# Minibinder design against a Roadblock/LC7 domain protein

The target is a Roadblock/LC7 domain protein from Roseobacteraceae.

Target sequence: MIHSERLDAMRADIAGCSLVSFGDLQTALALRTSSAAPCPREKLDEIFAQAVASFAAADKLAQDMAQGGEPAEDTLVMTPRDLRVFVRSQSNGADVVCAVGDSHEAVPAMIASARELLRVAARGG

Starting binder sequence: MEDEDEDDFYIILTRLKGYGFSIAPMGKDDDKDEAKEKAKKLIKEILENPDKYTLKEIIKKLQEFLK

Backbone model:
């Protein structure tokens, strides 16, 4: 389980990051969200649908490469308005952190912090 | 007006450990494919030159393209 304080800390610690949400790729649902401004449920649903779609595309490509590719741990969606980083759990493949920012400079930090959140969630069993 | 902020054109980048990455344009085709065709052209150039750009440079180029 990830407490909202950890999501808040990640969002506050990364410049330009306006949303951090923890959820589930199998259901495509946000379970806990930290947001700088109110985020409509429809927007969260869109973000998690994009996360599912992006990992599905990555998995198909890895399957097509049969002999070399490991499943992707992270994906990035770039829209006209923002950058969206998706990192999924290496241990169960279903837990996901979605982070929204505005700068390519922040992408490595968003990935690293999301991985740490996923580690914490794995121990919260 | 009510559909403007849904199904926008966007680009997915996925990093594949051991290979590089895949990049694909996504979004609703409620208008021409012109933006998608330009995106495919940029993506093709990036993928055909895997040693030319770092990941951060690729993200920056794609972000600037989308603006």
């Amino acid at each position: 389980m990830i407490h909202s304080e950890r999501l808040d800390a990640m969002r506050a610690d990364i410049a330009g990051c306006s949303l951090v949400s923890f959820g589930d790729l199998q259901t495509a649902l946000a379970l806990r969200t930290s947001s700088a401004a109110p985020c409509p449920r429809e927007k969260l649903d869109e973000i998690f649908a994009q996360a599912v779609a992006s990992f599905a595309a990555a998995d198909k490509l890895a399957q097509d490469m049969a002999q070399g590719g490991e499943p992707a741990e992270d994906t990035l969606v770039m829209t006209p308005r923002d950058l969206r980083v998706f990192v999924r759990s290496q241990s169960n493949g279903a837990d996901v952190v979605c982070a929204v920012g505005d700068s390519h400079e922040a992408v490595p930090a968003m990935i690293a912090s999301a991985r740490e959140l996923l580690r914490v969630a794995a121990r919260g069993g | 007006m009510e559909d403007e902020d849904e199904d926008d054109f966007y680009i997915i980048l996925t990093r594949l450990k051991g290979y590089g990455f895949s990049i694909a344009p996504m979004g609703k085709d409620d208008d021409k494919d012109e933006a998608k065709e330009k995106a495919k052209k940029l993506i093709k150039e990036i993928l055909e030159n895997p040693d030319k750009y770092t990941l951060k440079e690729i993200i920056k180029k794609l972000q600037e393209f989308l603006k």

All structures and binding outcomes here come from computation, and none has been measured.

## Mutant 1

The binder receives E4D, L13I and Y19W. Its loop residue E4 has no steady contact. L13, on the first strand, pairs backbones with target L76 and packs against L76 and M78, while Y19, on the second, rests on target M65.

Predicted binding is weaker, and the parent sequence stays. No reliable pose emerges, so the cause is unclear, though branching near the backbone at position 13 may disturb the fit.

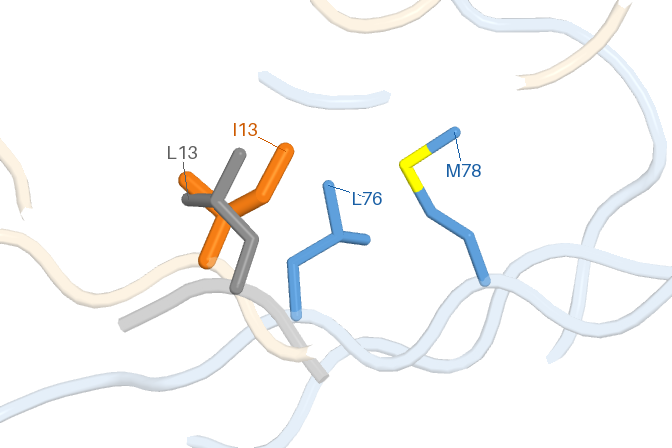
L13I is shown by target L76 and M78, with the old side chain gray, the new one orange and target residues blue. Throughout, dashed lines are the polar contacts of just the one model drawn; the text goes by what most predictions agree on, which may be fewer bonds.

## Mutant 2

This mutant combines Y10E, R15W, Q63R and L66I. On the first strand, Y10 covers target V77 and T79, and R15 grazes target A72 and D74. In the second helix, Q63 meets target L83 and hydrogen-bonds to the D102 backbone, while L66 lies on target M78 and T79.

It underperforms in silico, with no dependable pose, and is dropped. Putting a charge against target V77 is one plausible cost among several.

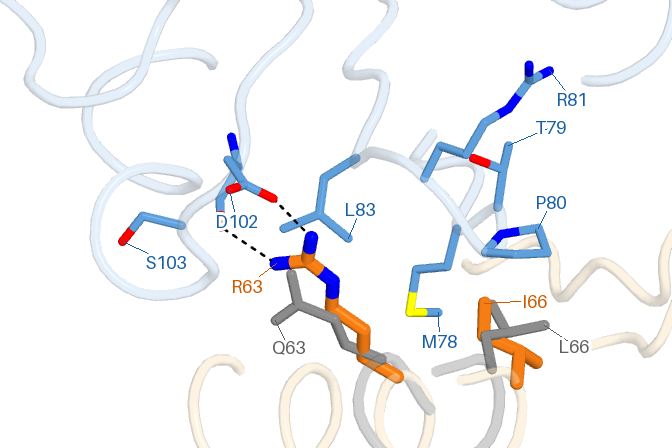
Q63R and L66I appear with target M78, T79, L83 and D102.

## Mutant 3

D5E lengthens an acidic loop residue that only brushes target R81.

Predicted affinity is essentially unchanged, and the parent sequence is retained. E5 finds no steady partner, suggesting that this position contributes little.

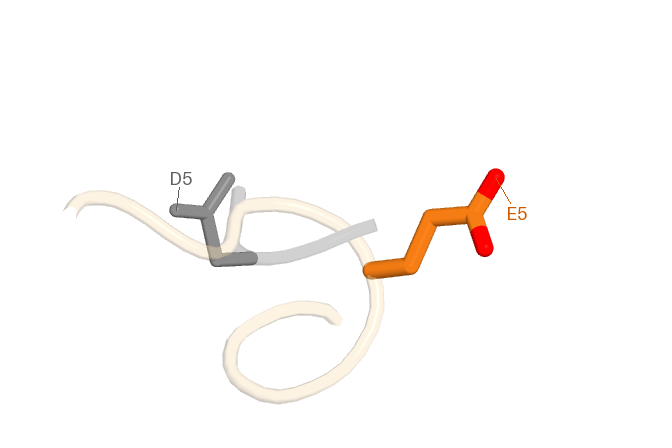
D5E is shown with the old binder laid onto the new pose and no target residue close enough to draw.

## Mutant 4

The changes are L13V, R15G and S22K. L13 sits on target L76 and M78, R15 skims target A72 and D74, and second-strand S22 contacts target L61.

Predicted affinity falls, no credible pose is found, and nothing is kept. Valine offers less packing surface, glycine can loosen a strand, and lysine brings charge toward a leucine, so any could be responsible.

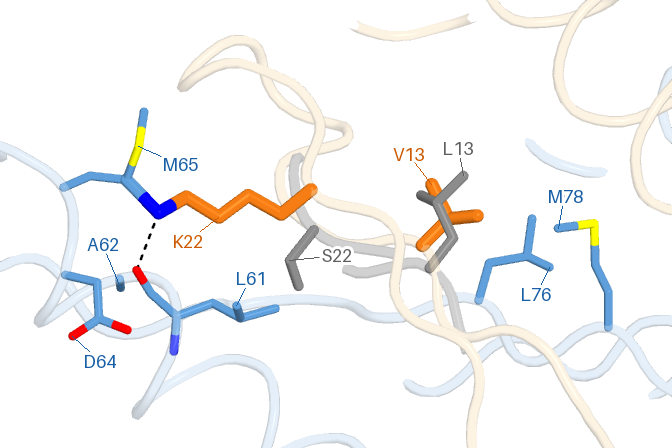
L13V and S22K are drawn with target L61, M65, L76 and M78.

## Mutant 5

Y19I and L62F alter two residues facing target methionines: Y19 touches M65, and L62, in the second helix, touches M78.

Predicted binding is stronger, and this becomes the parent sequence. F62 holds on to target M78, which binder I59 now also reaches, while I19 only grazes target M65 and A66. Aromatic rings pack well against methionine, which may explain the gain, but neither change is tested alone.

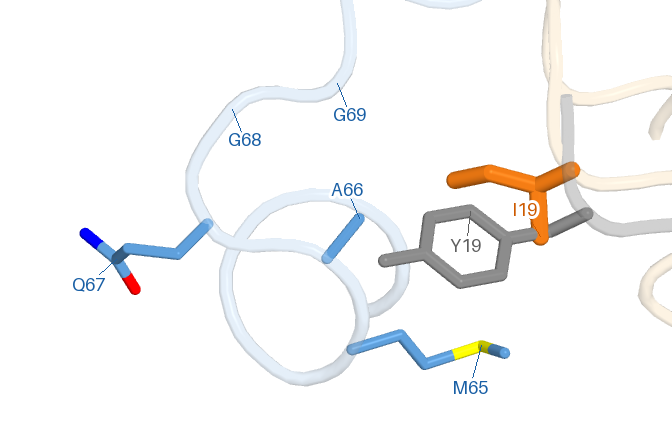
Y19I is shown near target M65 and A66.

## Mutant 6

F9L replaces a loop phenylalanine in faint contact with target P80.

The mutant outperforms the parent sequence in silico and replaces it. L9 touches the proline just as lightly, but binder D8 now packs against it. The smaller side chain may help the loop settle, an indirect benefit that this change alone supplies.

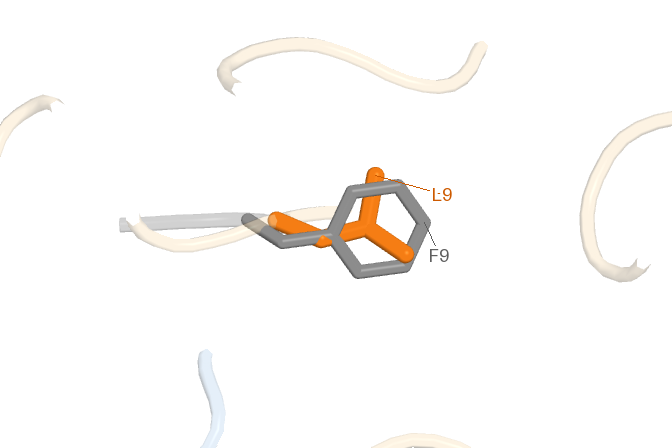
F9L is shown with no target residue near enough to draw.

## Mutant 7

D5S, L16Q, I59V and L66Y come together. D5 brushes target R81, and first-strand L16 skims target A58, L61 and A62. In the second helix, I59 nestles among target L76, M78, L83, H104 and V107, and L66 contacts target M78 and T79.

Predicted binding is much weaker, so the mutant is discarded. Yet V59 keeps the same partners, Q16 packs on target A62, and Y66 adds a hydrogen bond to the target M78 backbone. The contacts do not readily explain the drop. Looser filling by valine, a polar residue at 16, or binder E6 approaching target E46 might contribute.

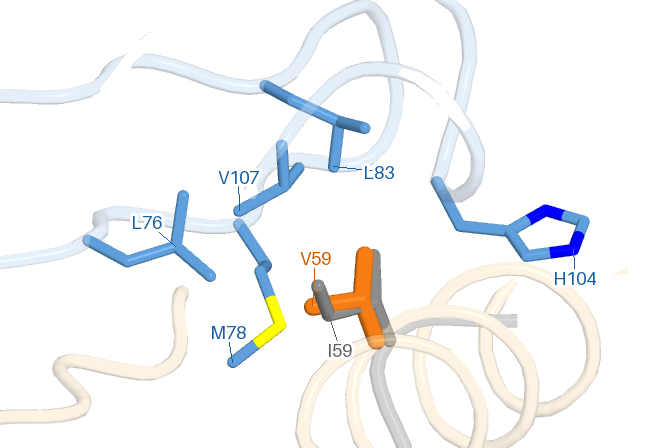
I59V is shown among target L76, M78, L83, H104 and V107.

## Mutant 8

M1S, D5K and E6D all lie in the N-terminal loop. Of the old residues, only D5 reaches the target, lightly, at R81.

Predicted affinity rises, and all three are carried forward. D6 forms a salt bridge with target R81, while S1 and K5 have no lasting contacts. That charge pair is the likeliest reason, although it is not isolated.

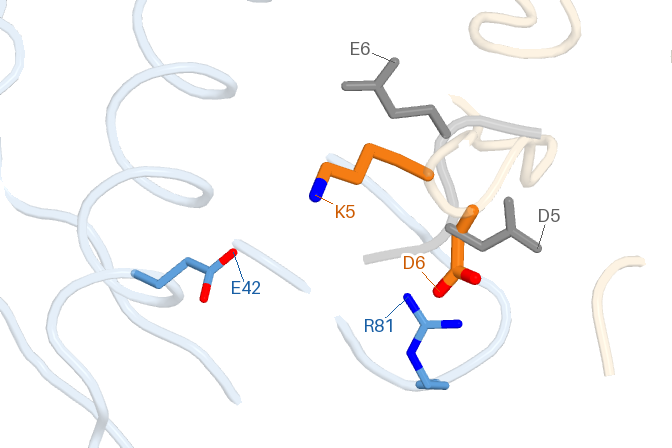
E6D and D5K appear with target E42 and R81.

## Mutant 9

I12T puts a hydroxyl on a first-strand position that packs against target S54.

Predicted binding holds about level, and the parent sequence stands. T12 only grazes target L76 and V77, and binder D8 slips off target P80. Threonine shares isoleucine's strand-friendly branching, which may be enough here.

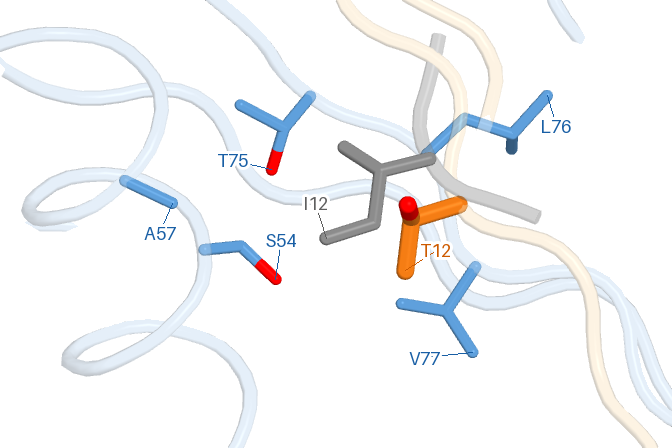
I12T is drawn with target S54, L76 and V77.

## Mutant 10

The changes are L13F, S22F and K56I. L13 pairs with the target L76 backbone and packs on M78, and S22 is in slight contact with target L61. K56, in the second helix, touches target P108 and forms a salt bridge with E105.

The mutant underperforms in silico and is set aside. F13 keeps the backbone bond but trades target M78 for L76, F22 packs on target L61, and I56 lies against target H104, E105 and P108. Losing the M78 contact or the salt bridge may outweigh the added packing.

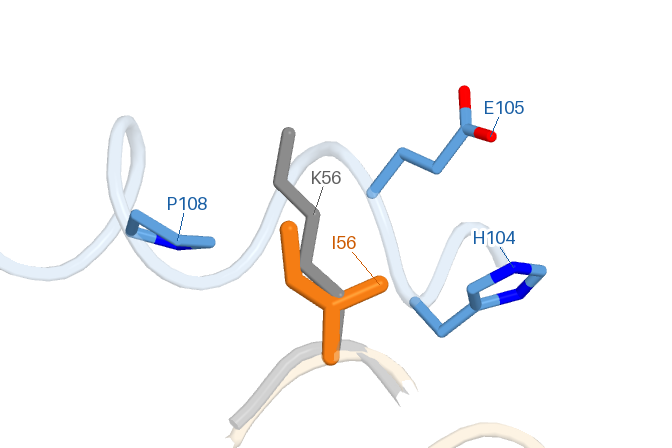
K56I is shown beside target H104, E105 and P108.

## Mutant 11

L9M accompanies I59W. L9 sits at the fringe of target P80, whereas I59 is surrounded by target L76, M78, L83, H104 and V107.

Predicted affinity falls sharply, leaving no trustworthy pose, and the parent sequence remains. Tryptophan is probably too bulky for that site, though L9M cannot be cleared, since position 9 mattered in mutant 6.

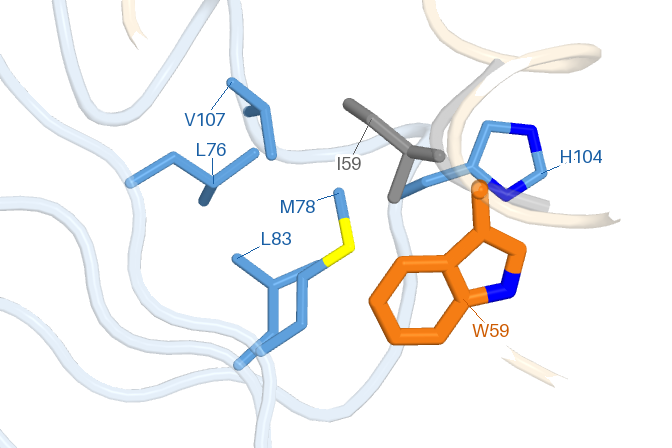
I59W is drawn with target L76, M78, L83, H104 and V107.

## Mutant 12

This mutant carries E2K, I12T, R15E and I19V. E2 and R15 lack steady contacts, I12 meets target S54, and I19 rests on target M65.

It outperforms in silico and becomes the parent sequence. V19 reaches target L61 as well as M65, T12 stays on target S54, and K2 and E15 remain unengaged. Binder L13 and T14 gain hydrogen bonds to target T75, and L16 reaches target A72, suggesting a better-seated strand. I12T was neutral alone, so the other changes probably matter. Binder K56 loses target E105 and P108, making its salt bridge look dispensable.

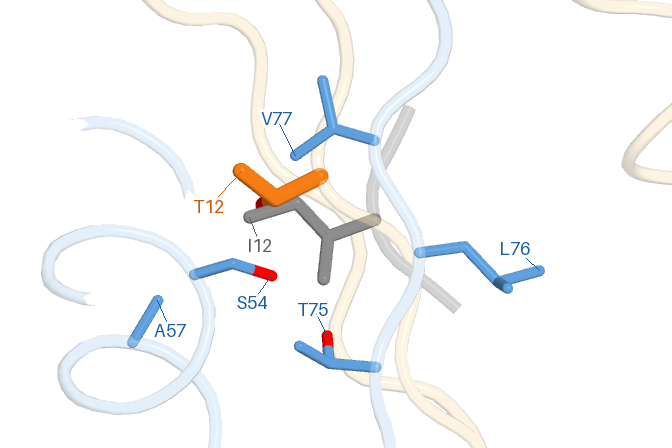
I12T is shown with target S54, T75, L76 and V77.

## Mutant 13

E4L makes a loop position hydrophobic where the glutamate has no steady partner.

Predicted affinity stays about the same, and the change is not adopted. L4 packs on target P80 and its backbone hydrogen-bonds to target R81, but ordering a flexible tail may cost as much as these contacts return.

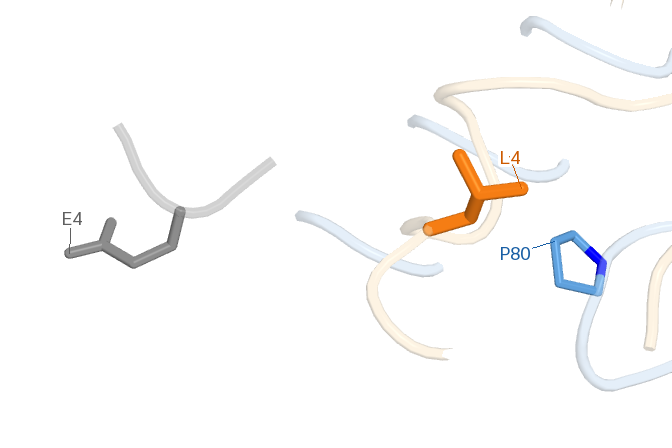
E4L appears by target P80, with the old binder laid onto the new pose.

## Mutant 14

K5Y is combined with I11E, L13Y and L16N on the first strand. K5 has no lasting contact. I11 and L13 pair backbones with target M78 and L76, respectively, and pack on those residues, while L16 touches target L61, A62 and A72.

Predicted binding is far weaker, with no convincing pose, and the parent sequence is kept. Charged and polar groups probably suit this greasy surface poorly, although their separate effects are unknown.

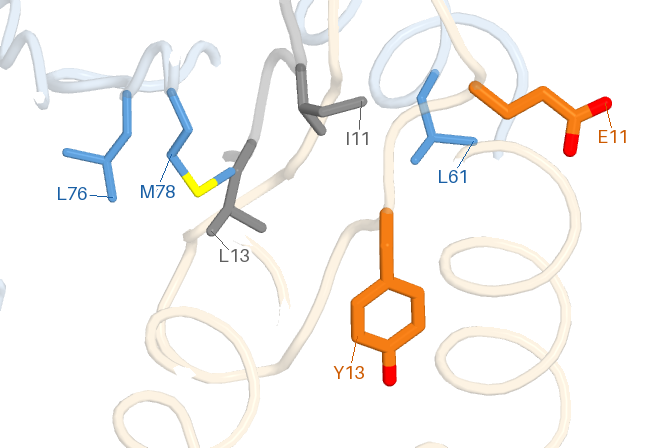
L13Y and I11E are shown with target L61, L76 and M78, the mutant laid onto the earlier design's pose.

## Mutant 15

The changes are D3F, L16I and L55K. Loop residue D3 has no steady contact, L16 lies on target L61, A62 and A72, and second-helix L55 just brushes target L76.

Predicted affinity rises, making this the parent sequence. K55 forms a salt bridge with target D74, I16 packs along target A58, L61 and A62, and F3 meets target E42. Any of these could help, apparently offsetting binder D6's approach to the like-charged target E46 and the loss of L13's bond to target T75.

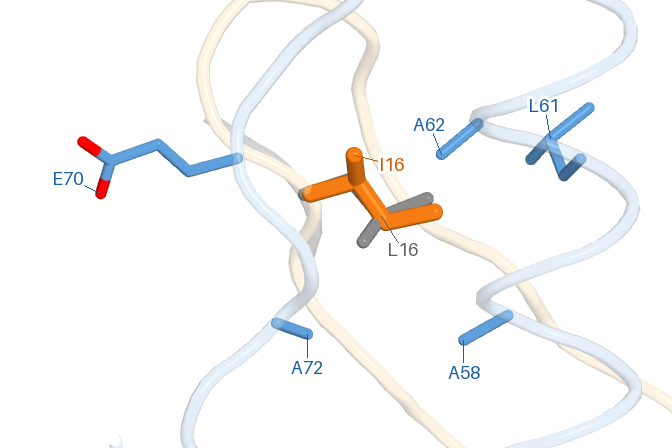
L16I is drawn with target A58, L61, A62 and A72.

## Mutant 16

K55L, I59Q and K60M all alter the second helix. K55 pairs with target D74, I59 packs against target L76, M78, L83 and H104, and K60 leans on target H104.

The mutant underperforms badly in silico, gives no reliable pose and is dropped. Removing the salt bridge and placing an amide in a largely nonpolar site are both plausible causes.

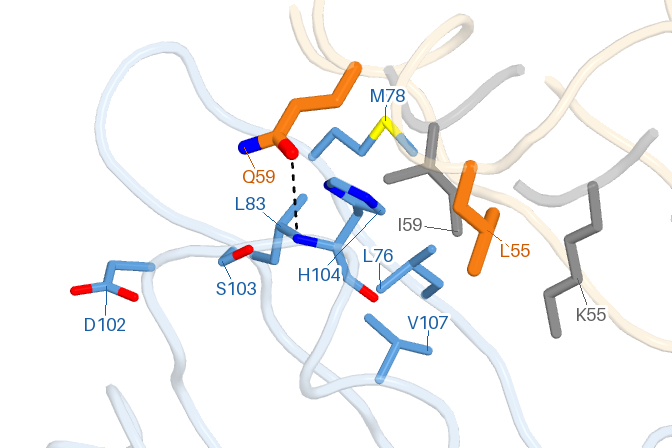
I59Q and K55L appear with target L76, M78, L83 and H104.

## What the target favors

Mutant 15 is the best design overall, with a confidently modelled interface and much stronger predicted binding than the start.

Final binder sequence: SKFEKDDDLYITLTEIKGVGFSIAPMGKDDDKDEAKEKAKKLIKEILENPDKYTKKEIIKKFQEFLK

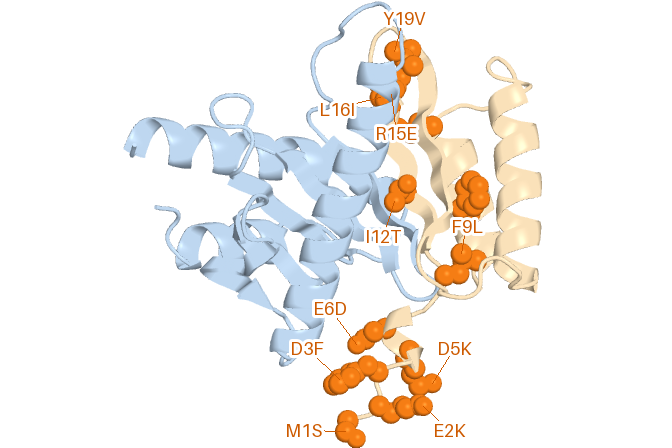
The final complex shows the target in pale blue, the binder in pale orange and side chains that differ from the start as orange spheres.

The predictions favor a binder strand paired with the target's L76 to M78 segment, with a helix covering the same hydrophobic patch. Binder I11 and L13 supply backbone bonds and aliphatic packing, while I59, F62 and L66 gather around target M78. Every mutant that alters position 13 or 59 fares worse, always with other changes present, so leucine and isoleucine are the safest choices there.

Along the target helix, the predictions favor compact hydrophobic residues at binder positions 16 and 19, facing A58, L61, A62 and M65. Binder Y10 covers target V77 and T79, and position 12 accepts isoleucine or threonine. Polar partners line the edges: binder D8 with target R81, T14 with target T75, K55 with target D74, and Q63 with the target D102 backbone. The binder's N-terminal loop tolerates variety, and leucine outperforms phenylalanine in silico at position 9.

The predictions argue against charged or polar residues at binder positions 11, 16 and 59, and against resizing 13 or 59. Extra contacts do not by themselves ensure stronger predicted binding.